# Side-chain choices in a minibinder for archaeal tRNA-intron lyase

This site on archaeal tRNA-intron lyase asks a binder to do two chemical jobs at once: satisfy the backbone hydrogen bonds of an exposed strand edge, and cover hydrophobic side chains that lie close to charged ones.

Target sequence: MEKPKEPIQGYLRKKEVILPLNEEVKELREKGFGDLKNEELLLKPYEAFYLVEKGKIKVYEFNSKQPLGLGELVKKLSADKKEELIKYLVYRDLREKGYIVRESEKMDFEVYGKGPLRRLVSIIHEGRETTIGKLISLLNFAEEERKELILAVIDRRTDIVFYTLSFLNFKGKG

Starting minibinder, 71 residues: MKLEEVFLELFEELKNGKNIAHRIIETEEGKYDLVLIKAGDRRKMVLVPAENPEQRKKMKKFIEEFDKELQ

This is the structural model for those sequences.
């Protein structure tokens, strides 16, 4: 009879969720969660939210050792801002599809599937200003990085659809 | 209308059964045709300059040919 695994213990230290390093935590790192520093795995807020929601980790306040549920963790790390919630929803969707998802310097995420193709993800939603100039800038950056550019479009009902973005110019032969 | 709202309107057109939805948008950077395409499981978004009649005519022809391939 298999027992459910016990959640990995994590701690909220100021604005960071940390997991003390052990073999289980190394497995999370191999799946693209967090950044390793000083014998600790540091999780981004959305990574912590995902792992708590999946029951893979349980988070305690660092000093008091009081357990924190997902809702309380969200309040402490995101201040209930809509933008951060939307980023988490897109992150969760990507993870549930089996992708490895990492932070990007210029966009919302960098995403790895089973093959070598690297993808950059930028989120489109009602509350985020978007311009054609911005999209062209993202395309130029993705092209320079030799990566595919994906737009994650999320509506008010939180339905998410991913589009590959490209630029097509009919030149010279007209 | 804000560009992000245009995305959502075109998204709804695709959800309602269309395989291609598009709109010409005039911006400070110029006039562009924003084209959303549904082909099976694939979703593509294409930005196309639409400043002059030749570009618009070529884009219309491209969309018509692509739409036929999706039928």
């Amino acid at each position: 009879m298999e027992k459910p695994k016990e959640p990995i213990q994590g701690y909220l230290r100021k604005k960071e969720v940390i997991l003390p390093l052990n073999e289980e935590v190394k497995e999370l790192r191999e799946k693209g969660f967090g950044d390793l520093k000083n014998e600790e795995l540091l999780l981004k807020p959305y990574e912590a939210f995902y792992l708590v929601e999946k029951g893979k980790i349980k988070v305690y306040e660092f000093n008091s050792k009081q357990p924190l549920g997902l809702g309380e963790l969200v309040k402490k790390l995101s201040a209930d801002k809509k933008e951060e919630l939307i980023k988490y929803l897109v992150y969760r969707d990507l993870r549930e599809k089996g992708y490895i998802v990492r932070e990007s310097e210029k966009m919302d995420f960098e995403v790895y599937g089973k093959g070598p193709l690297r993808r950059l993800v930028s989120i489109i939603h009602e509350g985020r200003e978007t311009t054609i100039g911005k999209l062209i800038s993202l395309l130029n950056f993705a092209e320079e990085e030799r990566k595919e550019l994906i737009l994650a479009v999320i509506d008010r009902r939180t339905d998410i659809v991913f589009y590959t973005l490209s630029f097509l110019n009919f030149k010279g032969k007209g | 209308m804000k560009l992000e709202e245009v995305f959502l309107e075109l998204f709804e057109e695709l959800k309602n059964g269309k395989n291609i939805a598009h709109r010409i948008i005039e911006t400070e950077e110029g006039k562009y045709d924003l084209v959303l395409i549904k082909a099976g499981d694939r979703r593509k978004m294409v930005l196309v300059p639409a400043e002059n009649p030749e570009q618009r005519k070529k884009m219309k022809k491209f969309i018509e040919e692509f739409d036929k391939e999706l039928q």

All structures and outcomes here are computed, so each verdict comes from a prediction and not an assay.

The binder's strand 3 pairs with target T164, S166 and L168. Its helix 1 runs from target T130 toward Y163, and its helix 2 sits beside target F170. Each round starts from the best design so far. Substitutions are always in the binder, and target residues are labelled as such.

## Strand 3 and its surroundings

Round 1 tries L3->Y + L47->M, and predicted affinity falls relative to the start. In helix 1, L3 nestles against target T130, T131, I132 and L135, whereas tyrosine meets target I124 instead. In strand 3, M47 keeps the backbone pairing but trades target I132 for I136 and L165. Both positions thus leave target I132, and although other binder residues move in, either substitution could be responsible.

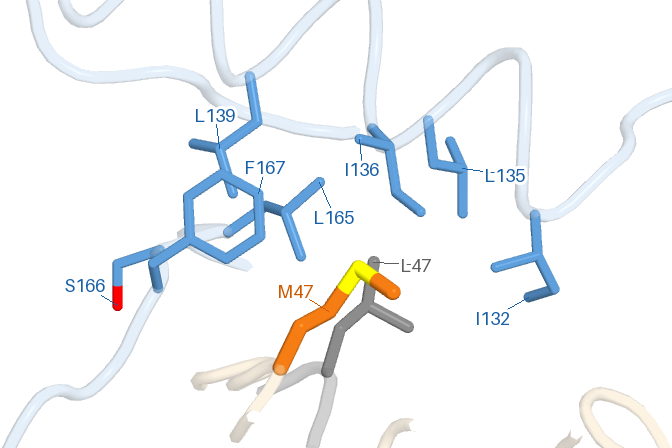
L47->M near target I132, I136, L165 and F167, with the old side chain gray, the new one orange and target residues blue. Only one of the repeated predictions is pictured each time, with dashes for its possible hydrogen bonds; only those that persist from model to model count as bonds in the text.

Following M45->R + K58->M in round 2, the complex shows severely impaired binding in the prediction. M45 normally lies against target L151, Y163 and L165, while K58 in helix 2 touches target F170 and G174. The variant cannot be placed reliably, so its contacts are unknown. Putting a charge into that hydrophobic patch is a plausible cause, but the two substitutions are not separated.

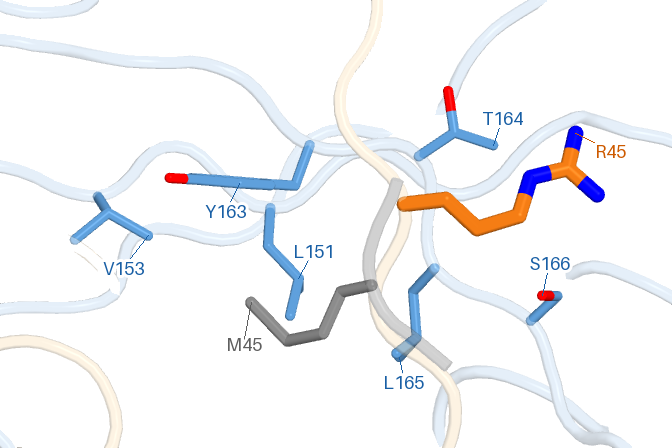
M45->R laid onto the earlier design's pose, beside target L151, Y163 and L165.

One would expect round 3's P49->I variant to bind more weakly than the best design so far. Isoleucine keeps this strand 3 position against target F167 and N169 and even adds backbone hydrogen bonds to target L168 and F170. However, binder V46 and V48 both lose target L168, so the longer pairing may come at the expense of side-chain packing.

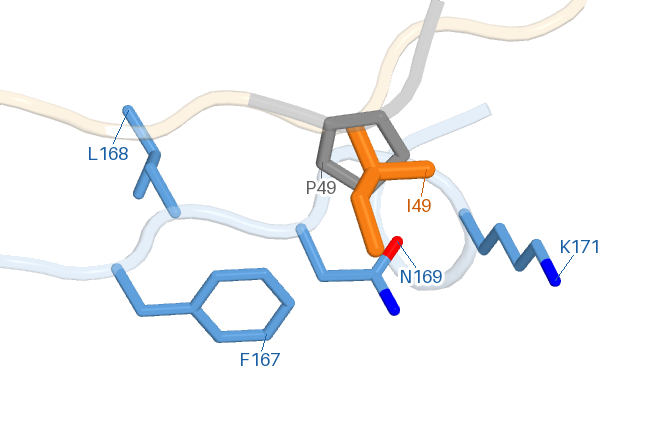
P49->I with target F167, L168 and N169.

Round 4 brings E29->D + L47->A, with diminished predicted affinity. In its loop, D29 touches target I132 and hydrogen bonds to the backbone of target G133. A47 retains the strand pairing and target F167 but no longer reaches target I132. The loss of hydrophobic bulk may outweigh the new hydrogen bond, though neither substitution is tested alone.

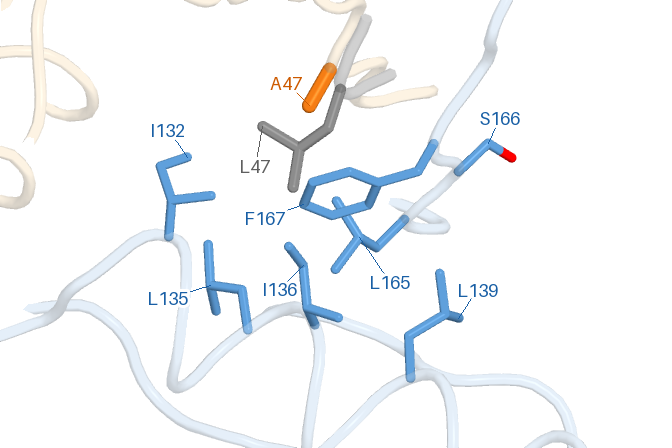
L47->A with target I132, S166 and F167.

## Helix 2 and the edges of the site

After Q55->G in round 5, modelled binding is essentially unchanged. Q55 in helix 2 only grazes target N169 and F170, and glycine still brushes the latter. There seems to be little interaction here to lose.

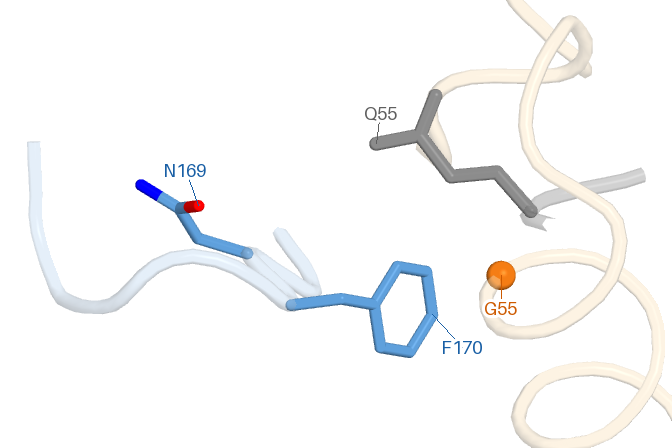
Q55->G beside target N169 and F170.

The K15->S + K44->E variant of round 6 is expected to bind about as tightly as the best design so far. Serine gives up helix 1's salt bridge to target D155, but also removes a positive charge near target R157, and these effects may cancel. Position 44 in strand 3 hardly meets target Y163 and T164 with either charge.

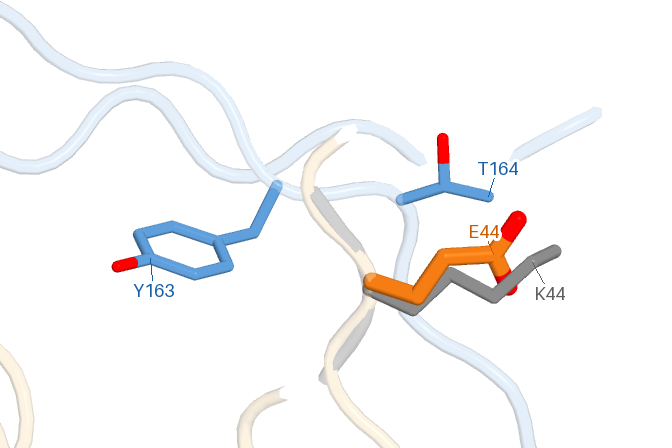
K44->E near target Y163 and T164.

Round 7 tests Y32->L + V35->I in strand 2, and computed affinity drops. Y32 covers target I132 and I136, while leucine keeps the first and swaps the second for target F167. Position 35 makes no lasting target contact in either form. An aromatic ring may suit position 32 better, or the larger I35 may disturb the binder's own packing.

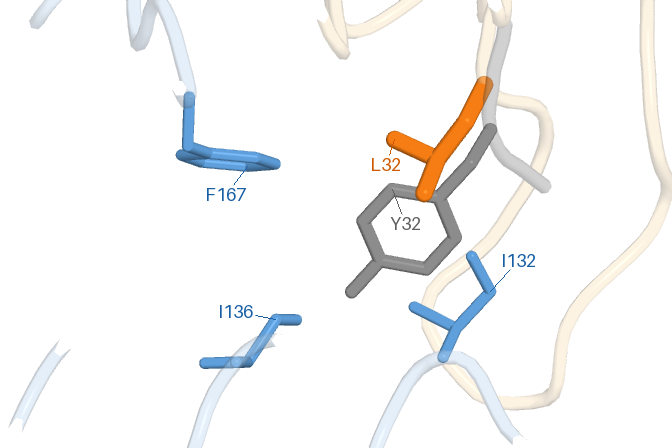
Y32->L with target I132, I136 and F167.

Following V46->H + F62->E in round 8, predicted binding is impaired. H46 stays against target L168 and adds a hydrogen bond to target S166. In helix 2, glutamate abandons the contacts F62 makes with target L168 and F170. A carboxylate is probably a poor neighbour for these greasy residues, though histidine may share the blame. The starting sequence remains the best design so far.

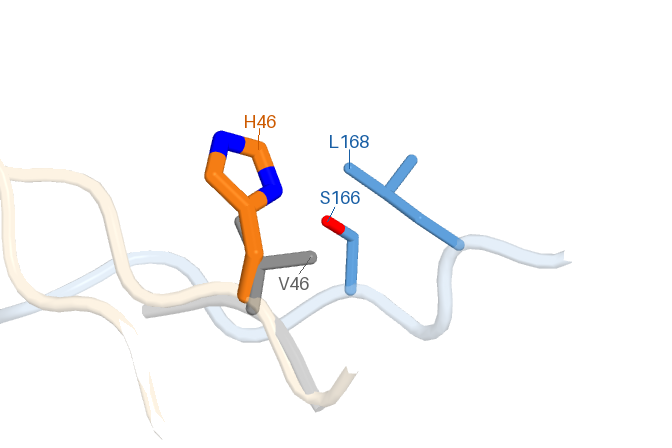
V46->H beside target S166 and L168.

## Helix 1 and the region around target F170

One would expect round 9's F11->M variant to bind more tightly. F11 in helix 1 touches only target V161, whereas methionine reaches target V153, V161 and Y163. Its flexible chain appears to fit the sheet better in this background. Binder E4 and L8 also pick up target H125 and E126, respectively. M11 is carried forward.

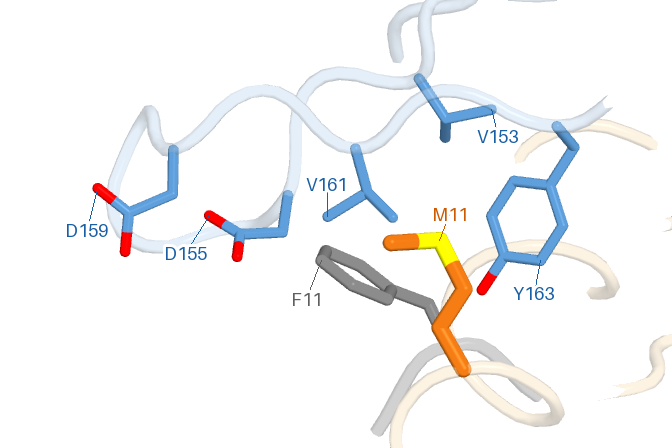
F11->M with target V153, V161 and Y163.

Round 10 makes N52->K, and predicted affinity is retained. Neither side chain at this loop position holds a contact with the target, so the added charge has no evident partner. The substitution is not kept in this round.

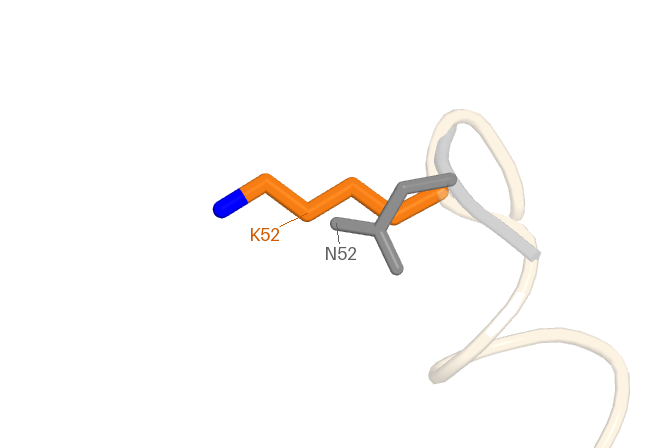
N52->K, with no target residue near enough to draw.

With V48->A + F66->I in round 11, the modelled complex shows improved binding. A48 in strand 3 keeps target L168 and releases target F170, while position 66 in helix 2 has no persistent target contact before or after. Binder L47 shifts from target L135 and L165 to I132 and F167, and binder E29 replaces T27 against target I132. Smaller side chains may let the binder settle differently, but the contacts give no clear explanation. Both substitutions are carried forward.

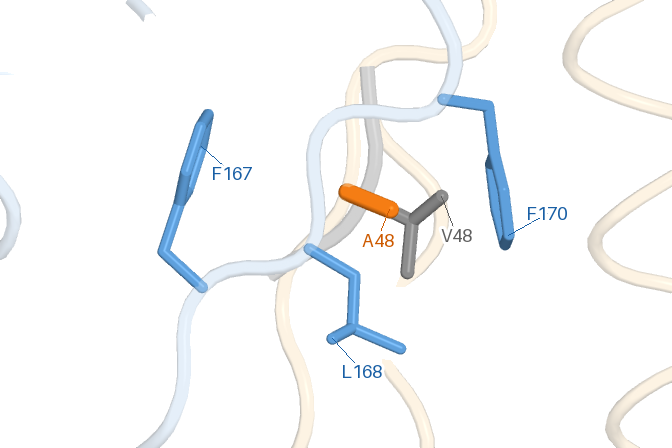
V48->A near target F167, L168 and F170.

Round 12's L14->A + K58->E variant is predicted to bind about as tightly as the best design so far. Alanine in helix 1 loses target Y163. E58 still leans on target F170 but lacks lysine's hydrogen bond to that residue's backbone. New contacts, including binder L8 with target V153, may compensate. Neither substitution is kept.

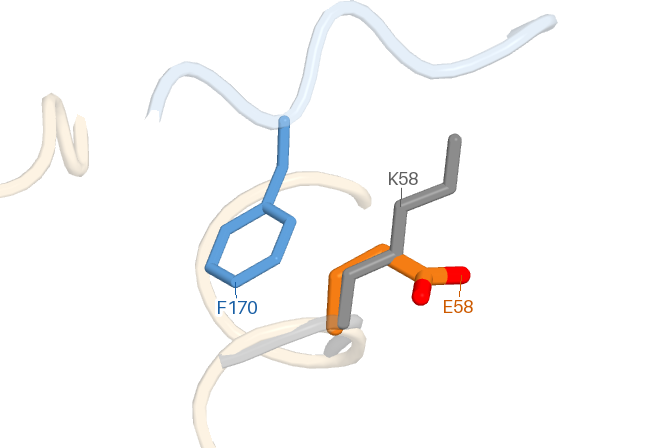
K58->E beside target F170.

Round 13 combines F7->I + N52->K, and predicted affinity improves. I7 in helix 1 keeps target I124 and adds target V153, while binder L8 gains target V153 and binder M11 gains target D155. K52 still has no stable target contact. Since it was neutral alone in an earlier background, the likelier cause is compact isoleucine seating the helix better against the sheet. Both are carried forward.

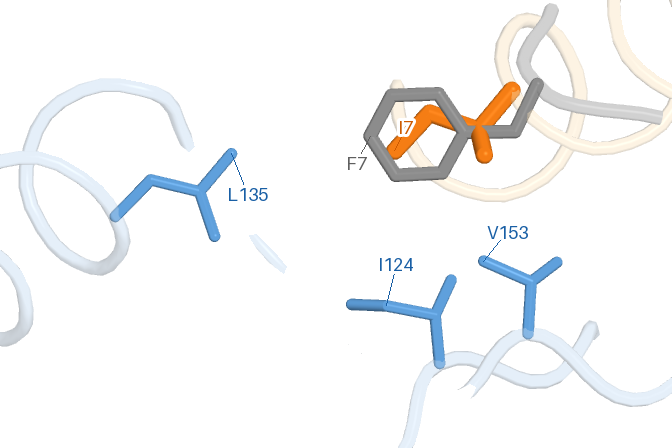
F7->I with target I124, L135 and V153.

## Packing across the target's sheet and helix

Following M11->F + F62->A in round 14, computed binding is about the same. F11 now reaches all of methionine's partners plus target D159, while A62 loses target L168 and F170. Either methionine's earlier advantage depends on its neighbours, or the two substitutions offset each other. The ring at binder position 62 appears dispensable in this combination.

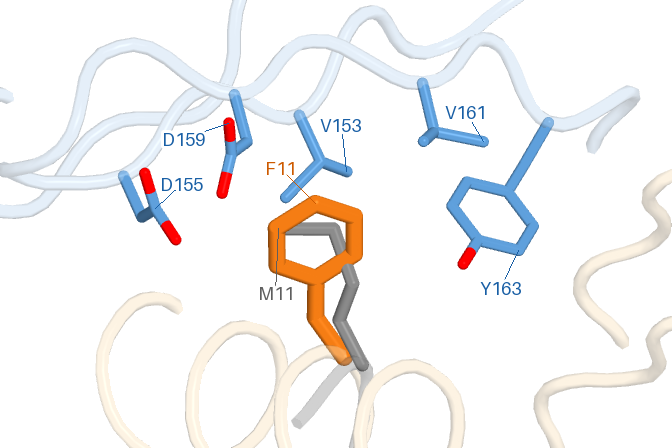
M11->F with target V153, D155, D159, V161 and Y163.

One would expect round 15's V46->R + L47->F variant to match the best design so far in affinity. R46 keeps target L168 and hydrogen bonds to target S166 and the backbone of T164. F47 extends leucine's reach to target L135, I136, L139, L165 and S166. The contacts do not explain why these additions bring no net benefit.

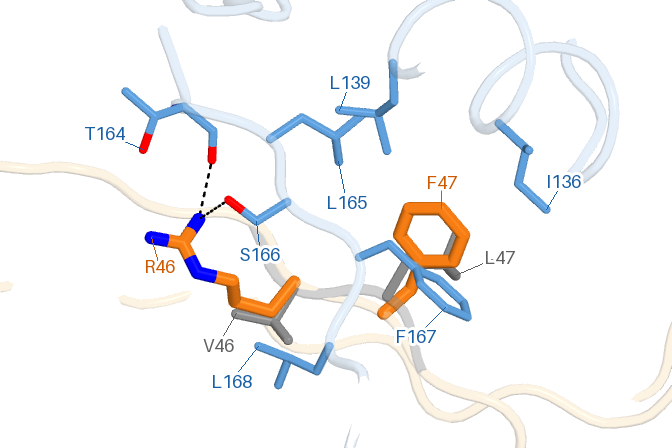
V46->R + L47->F with target I136, L139, T164, S166 and L168.

Round 16 pairs L14->I + L47->F, with predicted affinity retained. Phenylalanine makes the same broad contacts, while I14 loses target Y163. As F47 gives a similar result with two different partners, leucine may already provide most of the useful packing at this position.

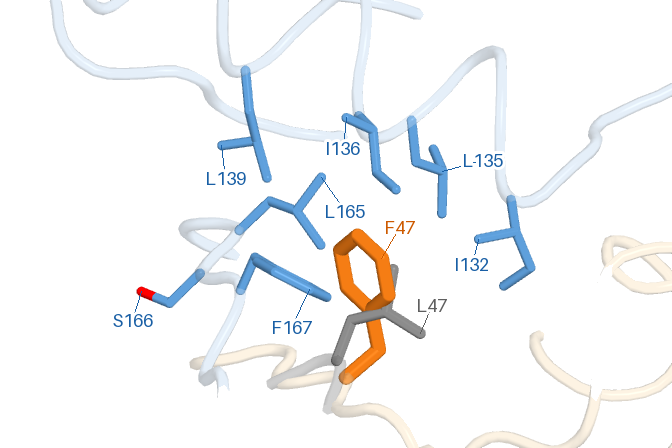
L47->F among target I132, L135, I136, L139, L165 and F167.

After L8->F + M11->A in round 17, the model shows little change in binding. A11 only skims target Y163, giving up methionine's spread across the sheet. One helical turn away, F8 adds target I124, H125 and I154 to leucine's contacts. Bulk gained at one position may make up for bulk lost at the other.

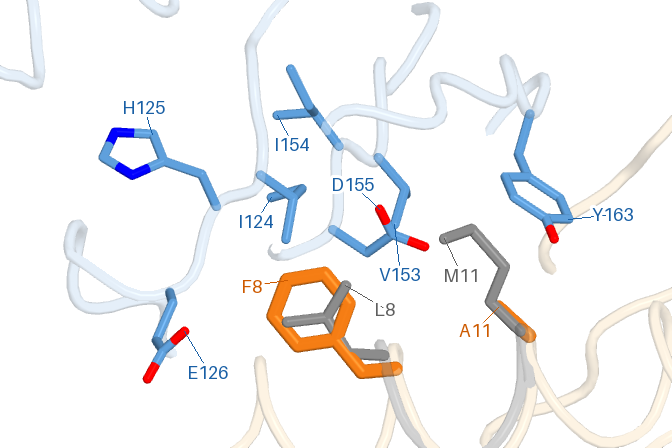
L8->F + M11->A with target I124, H125, V153, I154 and Y163.

Round 18's E12->P + Y32->F variant is expected to bind about as tightly as the best design so far. Proline in helix 1 removes both a salt bridge to target R157 and a like-charge approach to target D155, possibly an even trade, although proline usually strains a helix. F32 keeps target I132 and adds target F167, suggesting that the tyrosine hydroxyl is not needed here.

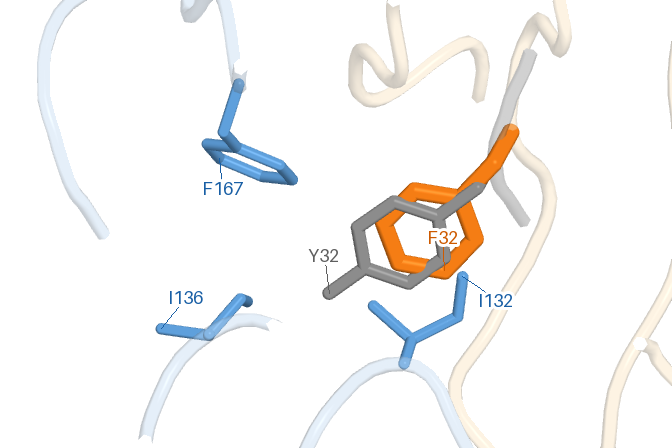
Y32->F with target I132, I136 and F167.

## The interface as a whole

The overall best is the round 13 design, carrying F7->I + F11->M + V48->A + N52->K + F66->I. It is predicted to bind far better than the start, and its interface is modelled with confidence.

Final sequence: MKLEEVILELMEELKNGKNIAHRIIETEEGKYDLVLIKAGDRRKMVLAPAEKPEQRKKMKKFIEEIDKELQ

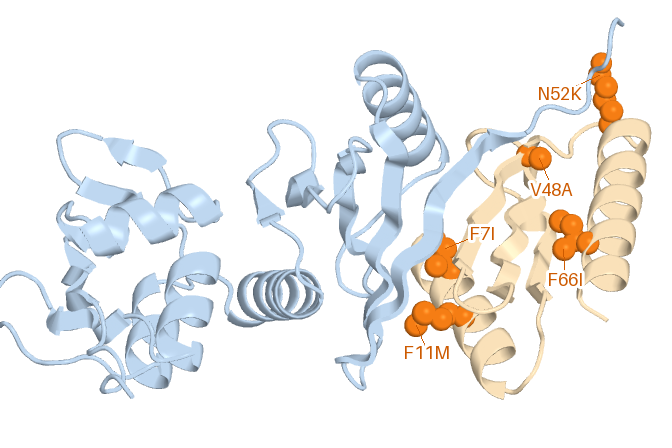
The final complex, with the target pale blue, the binder pale orange and side chains that differ from the start as orange spheres.

The predictions favor a binder that pairs with target T164, S166 and L168 through the backbone of R43, M45 and L47, then covers the hydrophobic surface alongside. That means methionine at binder position 45, leucine or phenylalanine at 47, and probably leucine at 3 and an aromatic ring at 32 against target I132. Proline is preferred to isoleucine at 49, and A48 is favored together with I66.

On helix 1, the predictions favor aliphatic side chains such as I7 and M11 over target I124, V153, V161 and Y163, with some freedom to redistribute bulk between binder positions 8 and 11. Charges at binder positions 12, 15, 44, 52 and 58 appear to matter little in the combinations tried.

Arginine at 45, glutamate at 62, tyrosine at 3, leucine at 32 and alanine or methionine at 47 are best avoided, with the caveat that each was tried only alongside another substitution. Extra contacts alone do not reliably raise predicted affinity, which seems to depend more on how well the hydrophobic side chains fit together.